Designing an antibody Fv against a STAS domain-containing protein from an Acidobacteriota bacterium

The target, whose residues carry no prefix: MSRQDKERKLRLSLETRVTEDVTVICCKGRIAYGAEAAALSGEFAELAPQIRRVVIDLTGVELIDAAGLGALISVALTAQASQCSVTLAAPGGLIRQLLELTRLTSVFELYPTLDAATVASRGQAA

The starting Fv, with heavy (H:) and light (L:) chains each numbered sequentially: VH: QVQLVQSGGGLVQPGGSLRVSCAASGFIFNSRVMDWVRQAPGKGFEWVGRSRSKAKKYTTEYAASVRGRFTISRHTSEDLLYLELNTVKTEDTAVYFCARNIIVFDVDGNEYFTPAIWGQGTMVTVSS VL: DIQMTQSPSSVSASVGDRVIITCRASQGIDGDLAWYQQKPGRAPRLLIYDAIILDSGVPSRFSGRGSGTEFTLTINSLQPEDFATYYCQQSYELPLTFGGGTKVEIK

Folding the sequences together gives this model.
């Protein structure tokens, strides 16, 4: 695909589901500059008072920029204020490297698969 | 699992009223935009209307063909979505589906909602 | 309202065939296009949204292309479970509107 096709097709989609007190926010596309980053942090802020355990599924995420990192930090702060645990799941290799280099792995527990993150989330207190 | 289980429907005379219900599970119902879509026998699909999330105070939109006759509402504590069909016409005969959406965001913050998980459908027949 | 024109209206095909279905919007809709599969008596199943994104659990033999006004759904190597009717649908603006459908039948 051309670079223009890739950039036009890299939007953020969110889908939320609940299984046994674990809320999974499935992200596809990009968590990046503009309203896409704010959409993730805004969606989390709306849900946080109602939930205790969240997994953010990064399987479909192809890009996170500085604004996206800021949105994840905002998620962490909101989670702490709401006594909600947040785990990250299944980042691609480049996304995982980015999270490590920026030390967001010290803020979030990170698991290689959605299943592992879900099990870990169920097994802990917020 | 995300599920939408529908109930209600049946036979109604022209000018009558009927309610179709949609029971939601596996997601935070009040935080999601919900749609009603219908399919007349042997035909394609027609969007009927939308109920917005709690953040938008559950405001509704309707297709022109049903506006003023149909009402979408929620029982927010029981996770139920309703479609009330009033002053029905024979052209309202269809299978009615409720659906929950996937949200897509663009760089400007516009939200686009795509029906993703559908209920099993409820037949409404308008006949003398 | 945005009109969605779908072609062909039907296709006769064999297992293993490649099937291409097209959908045209009466105005630009960017990538806000979904594809659904429907079997008789059943609810539609979302296959593709945002023109190109495969919904979770959908086999990779399905793919979507296009933007603006012209879109295609491709089924590579048709399987027995793929005989169904397929619909496109735009989410760019209300009312949501659907194509007329393409019935994929066994040859």
């Amino acid at each position: 695909m051309s670079r223009q096709d890739k950039e036009r097709k890299l939007r953020l989609s969110l889908e939320t589901r609940v299984t046994e007190d674990v809320t999974v926010i499935c992200c596809k596309g990009r968590i990046a500059y503009g309203a896409e980053a704010a959409a993730l942090s805004g969606e989390f802020a709306e849900l946080a008072p109602q939930i205790r355990r969240v997994v953010i599924d990064l399987t479909g995420v192809e890009l996170i920029d500085a604004a996206g990192l800021g949105a994840l930090i905002s998620v962490a702060l909101t989670a702490q204020a709401s006594q909600c645990s947040v785990t990250l799941a299944a980042p691609g290799g480049l996304i995982r490297q980015l999270l490590e280099l920026t030390r967001l792995t010290s803020v979030f527990e990170l698991y290689p698969t959605l299943d592992a993150a879900t099990v870990a989330s169920r097994g802990q207190a917020a | 699992q995300v599920q939408l289980v529908q109930s209600g429907g049946g036979l109604v005379q022209p000018g009558g009223s009927l309610r179709v219900s949609c029971a939601a599970s596996g997601f935070i119902f009040n935080s999601r935009v919900m749609d009603w879509v219908r399919q007349a026998p042997g035909k394609g699909f027609e969007w009927v209307g939308r109920s917005r999330s709690k953040a938008k105070k559950y405001t509704t939109e309707y297709a022109a063909s049903v506006r003023g006759r149909f009402t979408i509402s929620r029982h927010t504590s029981e996770d139920l979505l309703y479609l009330e069909l009033n002053t029905v016409k024979t052209e309202d005969t269809a299978v009615y589906f409720c659906a929950r959406n996937i949200i897509v965001f663009d760089v400007d913050g516009n939200e686009y909602f795509t029906p993703a998980i559908w209920g099993q459908g409820t037949m409404v027949t308008v006949s003398s | 309202d945005i009109q969605m024109t779908q072609s062909p209206s039907s296709v006769s095909a064999s297992v293993g065939d490649r099937v291409i279905i097209t959908c045209r919007a009466s105005q630009g809709i960017d990538g806000d296009l979904a594809w659904y599969q429907q079997k008789p008596g059943r609810a539609p199943r979302l296959l593709i949204y945002d023109a190109i994104i495969l919904d979770s659990g959908v086999p990779s033999r399905f793919s979507g292309r296009g933007s603006g006004t012209e879109f295609t759904l491709t089924i590579n190597s048709l399987q027995p479970e793929d005989f169904a009717t397929y619909y496109c649908q735009q989410s760019y603006e209300l009312p949501l509107t659907f194509g007329g459908g393409t019935k994929v039948e066994i040859k």

All structures and binding changes here are computed predictions, not measurements.

How does predicted affinity respond to H:N30->T in CDR-H1? It holds about steady. The asparagine has no lasting contact with the target, while threonine hydrogen-bonds to Q50 on a helix. An exposed hydrogen bond may do little more than replace one to water. The starting design remains the baseline.

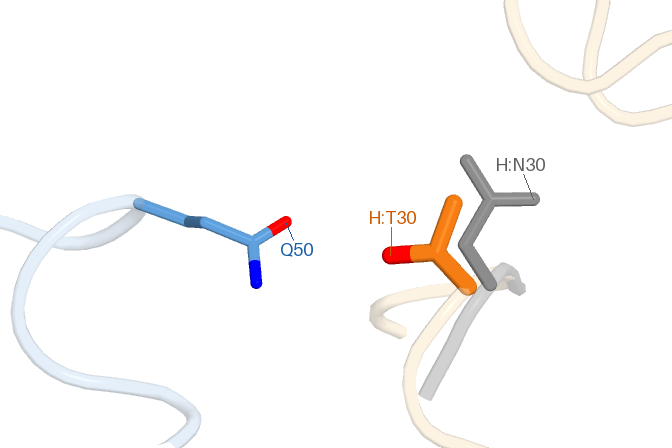
H:N30->T beside Q50, with the old side chain gray, the new one orange and target residues blue. Throughout, dashed lines are the polar contacts of just the one model drawn; only those that persist from model to model count as bonds in the text.

What impact do H:V107->E in CDR-H3 and L:I53->T in CDR-L2 have on binding strength? Predicted strength increases, and this becomes the baseline. The glutamate trades valine's backbone hydrogen bond to A35 for a salt bridge with R30. L:I53 only grazes K28, but threonine rests against L10, as L:I52 now does, and L:D50 engages R8. Pairing acids with these basic loops plausibly helps, though the credit cannot be divided between the changes.

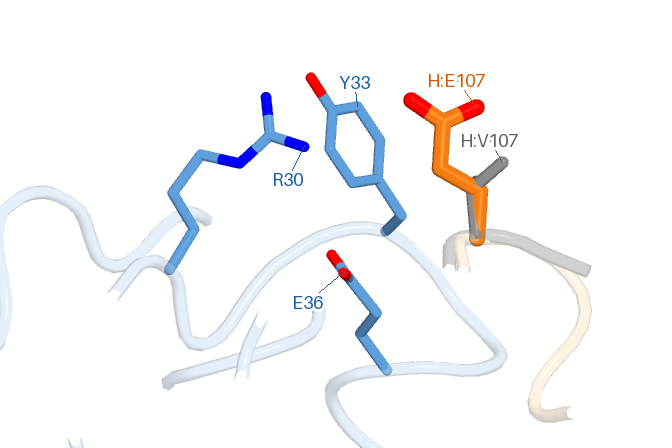
H:V107->E with R30, Y33 and E36.

Would you keep or drop L:I52->L with L:L54->V, both in CDR-L2? It hardly matters, as predicted binding barely shifts, so the baseline stays. L:L52 still lies against R8 but leaves L10. L:V54 retains the hydrogen bond to K28, which uses the binder's backbone and so needs no particular side chain.

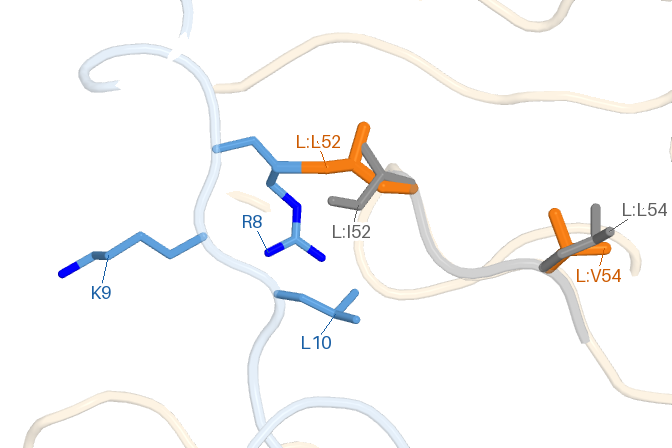
L:I52->L and L:L54->V with R8, K9 and L10.

How is binding affected by L:I52->E? Negatively, the model predicts, and the change is dropped. Glutamate adds a salt bridge with R8 and loses contact with L10. Leucine also lost L10, at no evident cost, so the charge is the likelier culprit, perhaps because it is partly buried or close to L:D50.

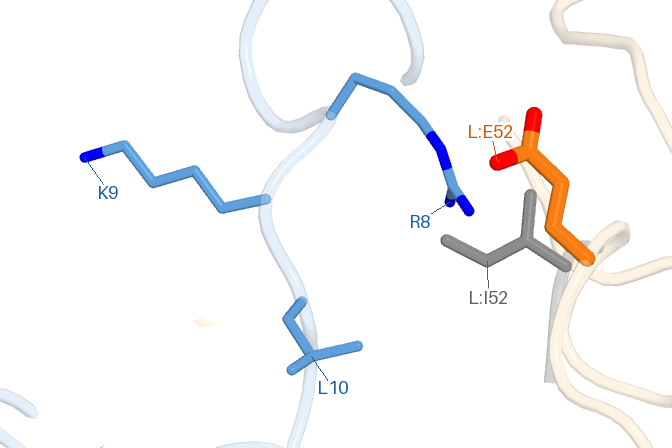
L:I52->E with R8, K9 and L10.

Could you say whether H:I103->V in CDR-H3 with L:G31->I in CDR-L1 tends to improve or spoil binding? The pair is predicted to do neither, and is set aside. Valine keeps the backbone hydrogen bond to L14 and adds packing there. Isoleucine leans on K9 and R11, where glycine hardly reaches the target, and L:D30 pairs with K9. But L:D50 releases R8 and L:I52 leaves L10, so gains and losses may cancel.

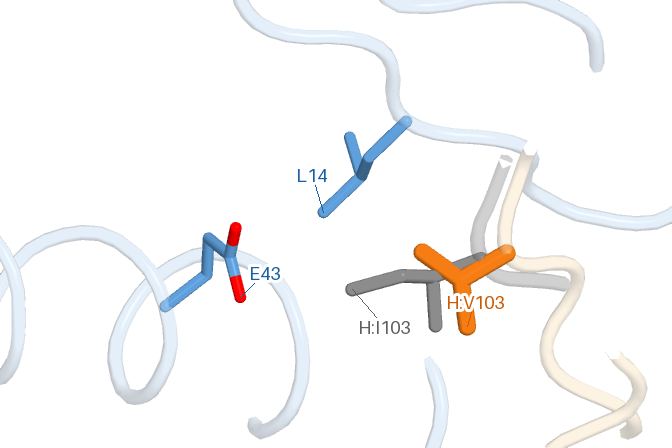
H:I103->V with L14 and E43.

What happens when the binder carries H:F105->H and H:I117->W, both in CDR-H3? Predicted binding stays about level, leaving the baseline in place. Histidine preserves the backbone bond to L12 and still meets L14 and A39, but no longer packs against L12. Tryptophan settles on E15, which isoleucine only brushes, while L:I52 loses L10. A smaller, more polar ring seems tolerable at H:105, at least in this pairing.

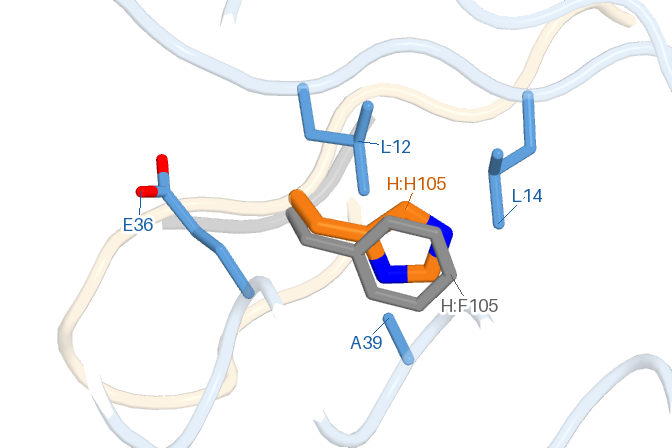
H:F105->H with L12, L14, E36 and A39.

How does predicted affinity respond to the framework change L:Y49->D together with L:T53->H? It falls, and neither is kept. Aspartate hydrogen-bonds to S13 as tyrosine does, but has no ring to lay against it. Histidine sits on K28 instead of L10, which L:I52 also leaves, and K28 swaps its hydrogen bond with L:S56 for a salt bridge with L:D55. The lost packing may outweigh the new charge pair.

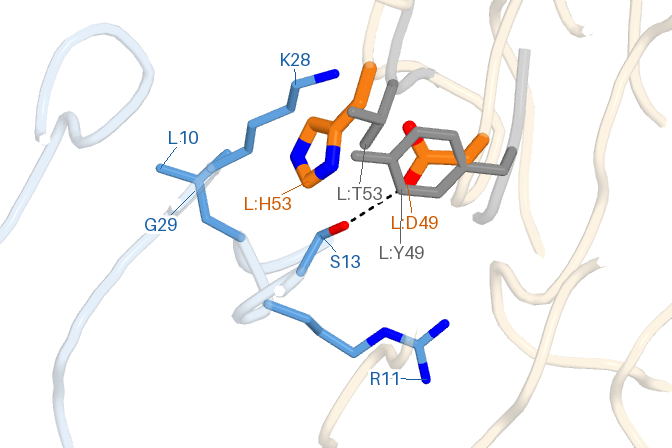
L:Y49->D and L:T53->H with L10, R11, S13 and K28.

What impact do the CDR-H3 changes H:V104->F and H:Y112->W have? Predicted binding strength decreases sharply, so the baseline stands. Phenylalanine extends valine's contact with R11 to S13, and tryptophan presses on R11, which tyrosine scarcely meets. Despite new light-chain contacts with R8 and Q4, H:I102 comes off E15, H:F105 stops packing on L12, and L:D50 loses its backbone hydrogen bond with R8. The larger rings may crowd the loop out of position.

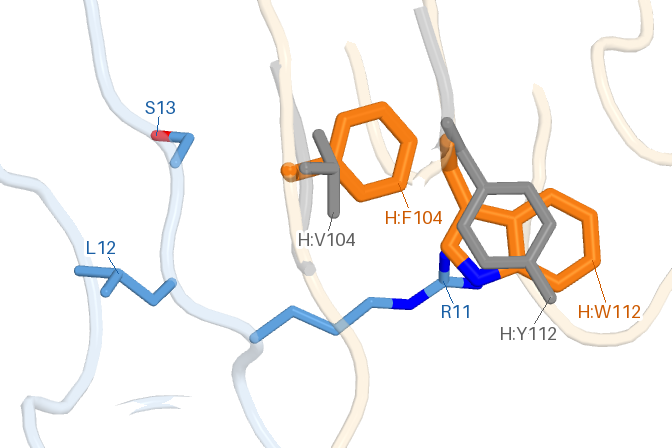
H:V104->F and H:Y112->W with R11, L12 and S13.

Would you keep or drop L:G31->T with L:D32->N in CDR-L1? Keep them: predicted binding improves, giving a new baseline. Threonine hydrogen-bonds to R11, which glycine only skims, and asparagine replaces aspartate's salt bridge to R11 with a hydrogen bond. With L:D50 already offering a negative charge nearby, this arginine may be better served by neutral polar partners, though neither change is tested alone.

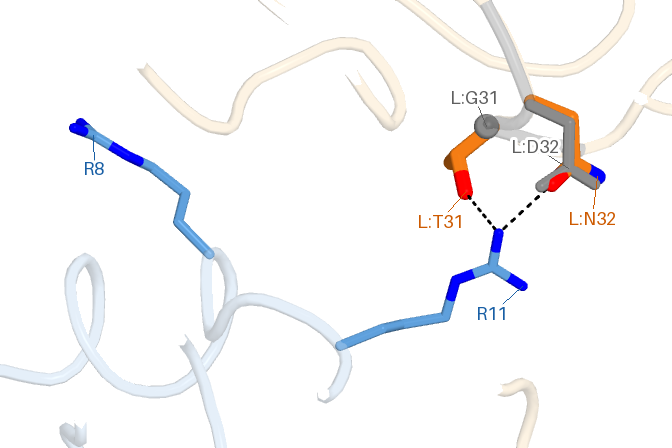
L:G31->T and L:D32->N with R8 and R11.

How is binding affected by H:F27->W in CDR-H1 with H:F105->L? Very negatively, according to the prediction, and both are discarded. H:F27 lightly touches T16, R17 and V18, while tryptophan brushes only V18. Leucine keeps L12 and A39 but loses L14, which both phenylalanine and histidine reach. H:I28 gains L47 and L:T53 loses L10. Too much bulk at H:27 or the missing ring at H:105 could be responsible.

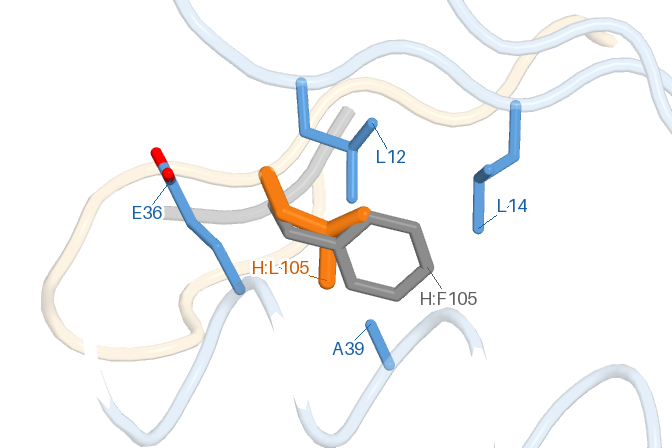
H:F105->L with L12, L14, E36 and A39.

Does H:R100->Y in CDR-H3, along with L:T53->L, tend to improve or spoil binding? It is predicted to spoil it badly, so the baseline holds. Tyrosine still lies against E15 and hydrogen-bonds to the T16 backbone, but cannot replace arginine's salt bridge with E15. That may leave E15 poorly compensated near the acidic L:D55. Leucine also gives up L10, and L:S56 loses K28. New contacts from H:E107 to K9 and H:I28 to L47 do not rescue the pair.

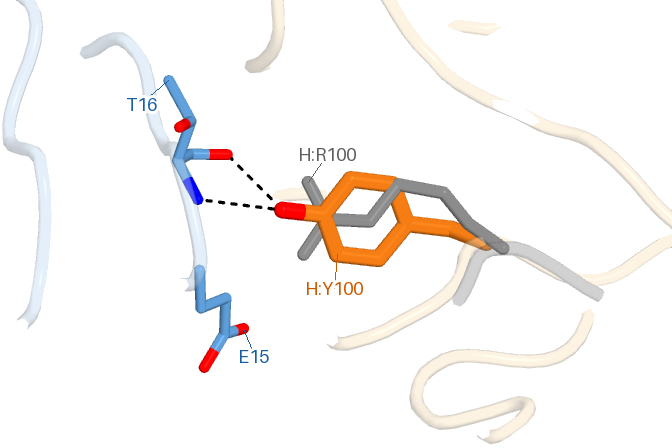
H:R100->Y with E15 and T16.

What happens when the binder carries H:V104->L and H:G109->S in CDR-H3? Predicted binding deteriorates greatly, and the pair is rejected. Leucine packs on S13 in place of valine's R11, while serine, like glycine, just grazes A35. H:I28 again picks up L47. Both designs that enlarge H:104 fare poorly, suggesting a tight fit, although losing the glycine could also strain the loop.

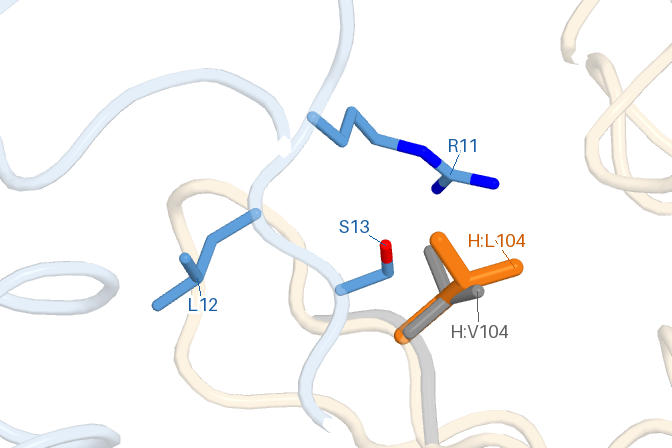
H:V104->L with R11, L12 and S13.

How does predicted affinity respond to H:F27->M alone? It rises, and this design becomes the baseline. Methionine makes only faint contact with V18, even less target contact than phenylalanine, but neighboring H:I28 now packs against L47 and I51. The benefit is probably indirect: a slimmer, flexible side chain may let CDR-H1 settle onto this hydrophobic patch.

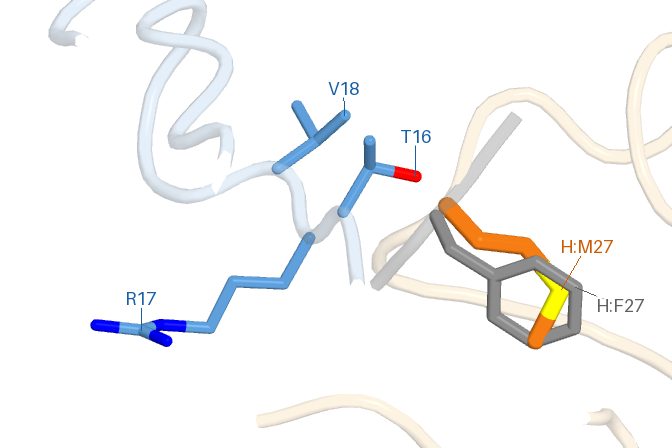
H:F27->M with T16, R17 and V18.

What impact does H:F105->Y with L:L54->I have on binding strength? Predicted strength is essentially unaffected, and the baseline is retained. Tyrosine reproduces phenylalanine's backbone bond to L12 and its packing on L12, L14 and A39, so the hydroxyl seems to add little. Isoleucine keeps the backbone bond to K28, as valine did.

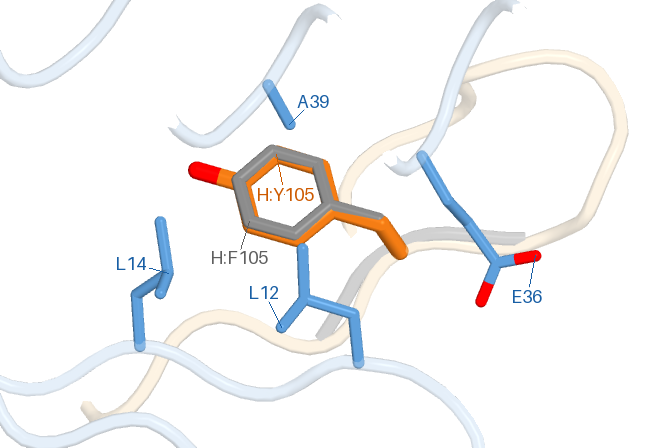
H:F105->Y with L12, L14, E36 and A39.

The best design carries H:F27->M, H:V107->E, L:G31->T, L:D32->N and L:I53->T. It is predicted to bind far better than the start, with a confidently modelled interface.

Its sequence: VH: QVQLVQSGGGLVQPGGSLRVSCAASGMIFNSRVMDWVRQAPGKGFEWVGRSRSKAKKYTTEYAASVRGRFTISRHTSEDLLYLELNTVKTEDTAVYFCARNIIVFDEDGNEYFTPAIWGQGTMVTVSS VL: DIQMTQSPSSVSASVGDRVIITCRASQGIDTNLAWYQQKPGRAPRLLIYDAITLDSGVPSRFSGRGSGTEFTLTINSLQPEDFATYYCQQSYELPLTFGGGTKVEIK

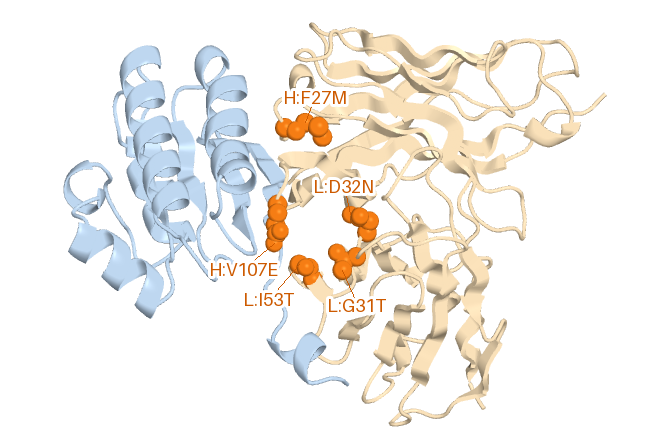
The final complex, with the target pale blue, the binder pale orange and side chains that differ from the start as orange spheres.

What, then, does this target want? The predictions favor a binder that follows the stretch from L12 to V18 with backbone hydrogen bonds from H:103, H:105 and H:26. Along it, they favor a compact valine at H:104, a ring at H:105 reaching L14 and A39, arginine at H:100 for E15, and tyrosine at L:49 against S13. A flexible methionine at H:27 appears to help H:I28 cover V18, L47 and I51. H:R32 pairs with E43 throughout the comparison of first and final designs, though no step tests it.

On the basic loops, the favored designs offer glutamate at H:107 for R30, neutral polar groups at L:31 and L:32 alongside L:D50 for R11, and a hydrophobic L:52 with threonine at L:53 over L10. L:54 accepts several aliphatic side chains. The predictions argue against an acid at L:52 and, less firmly because the changes come in pairs, against extra bulk at H:104 or H:27, losing the charge at H:100, and removing the ring at H:105 or L:49. An added salt bridge or hydrogen bond is no guarantee of better predicted binding.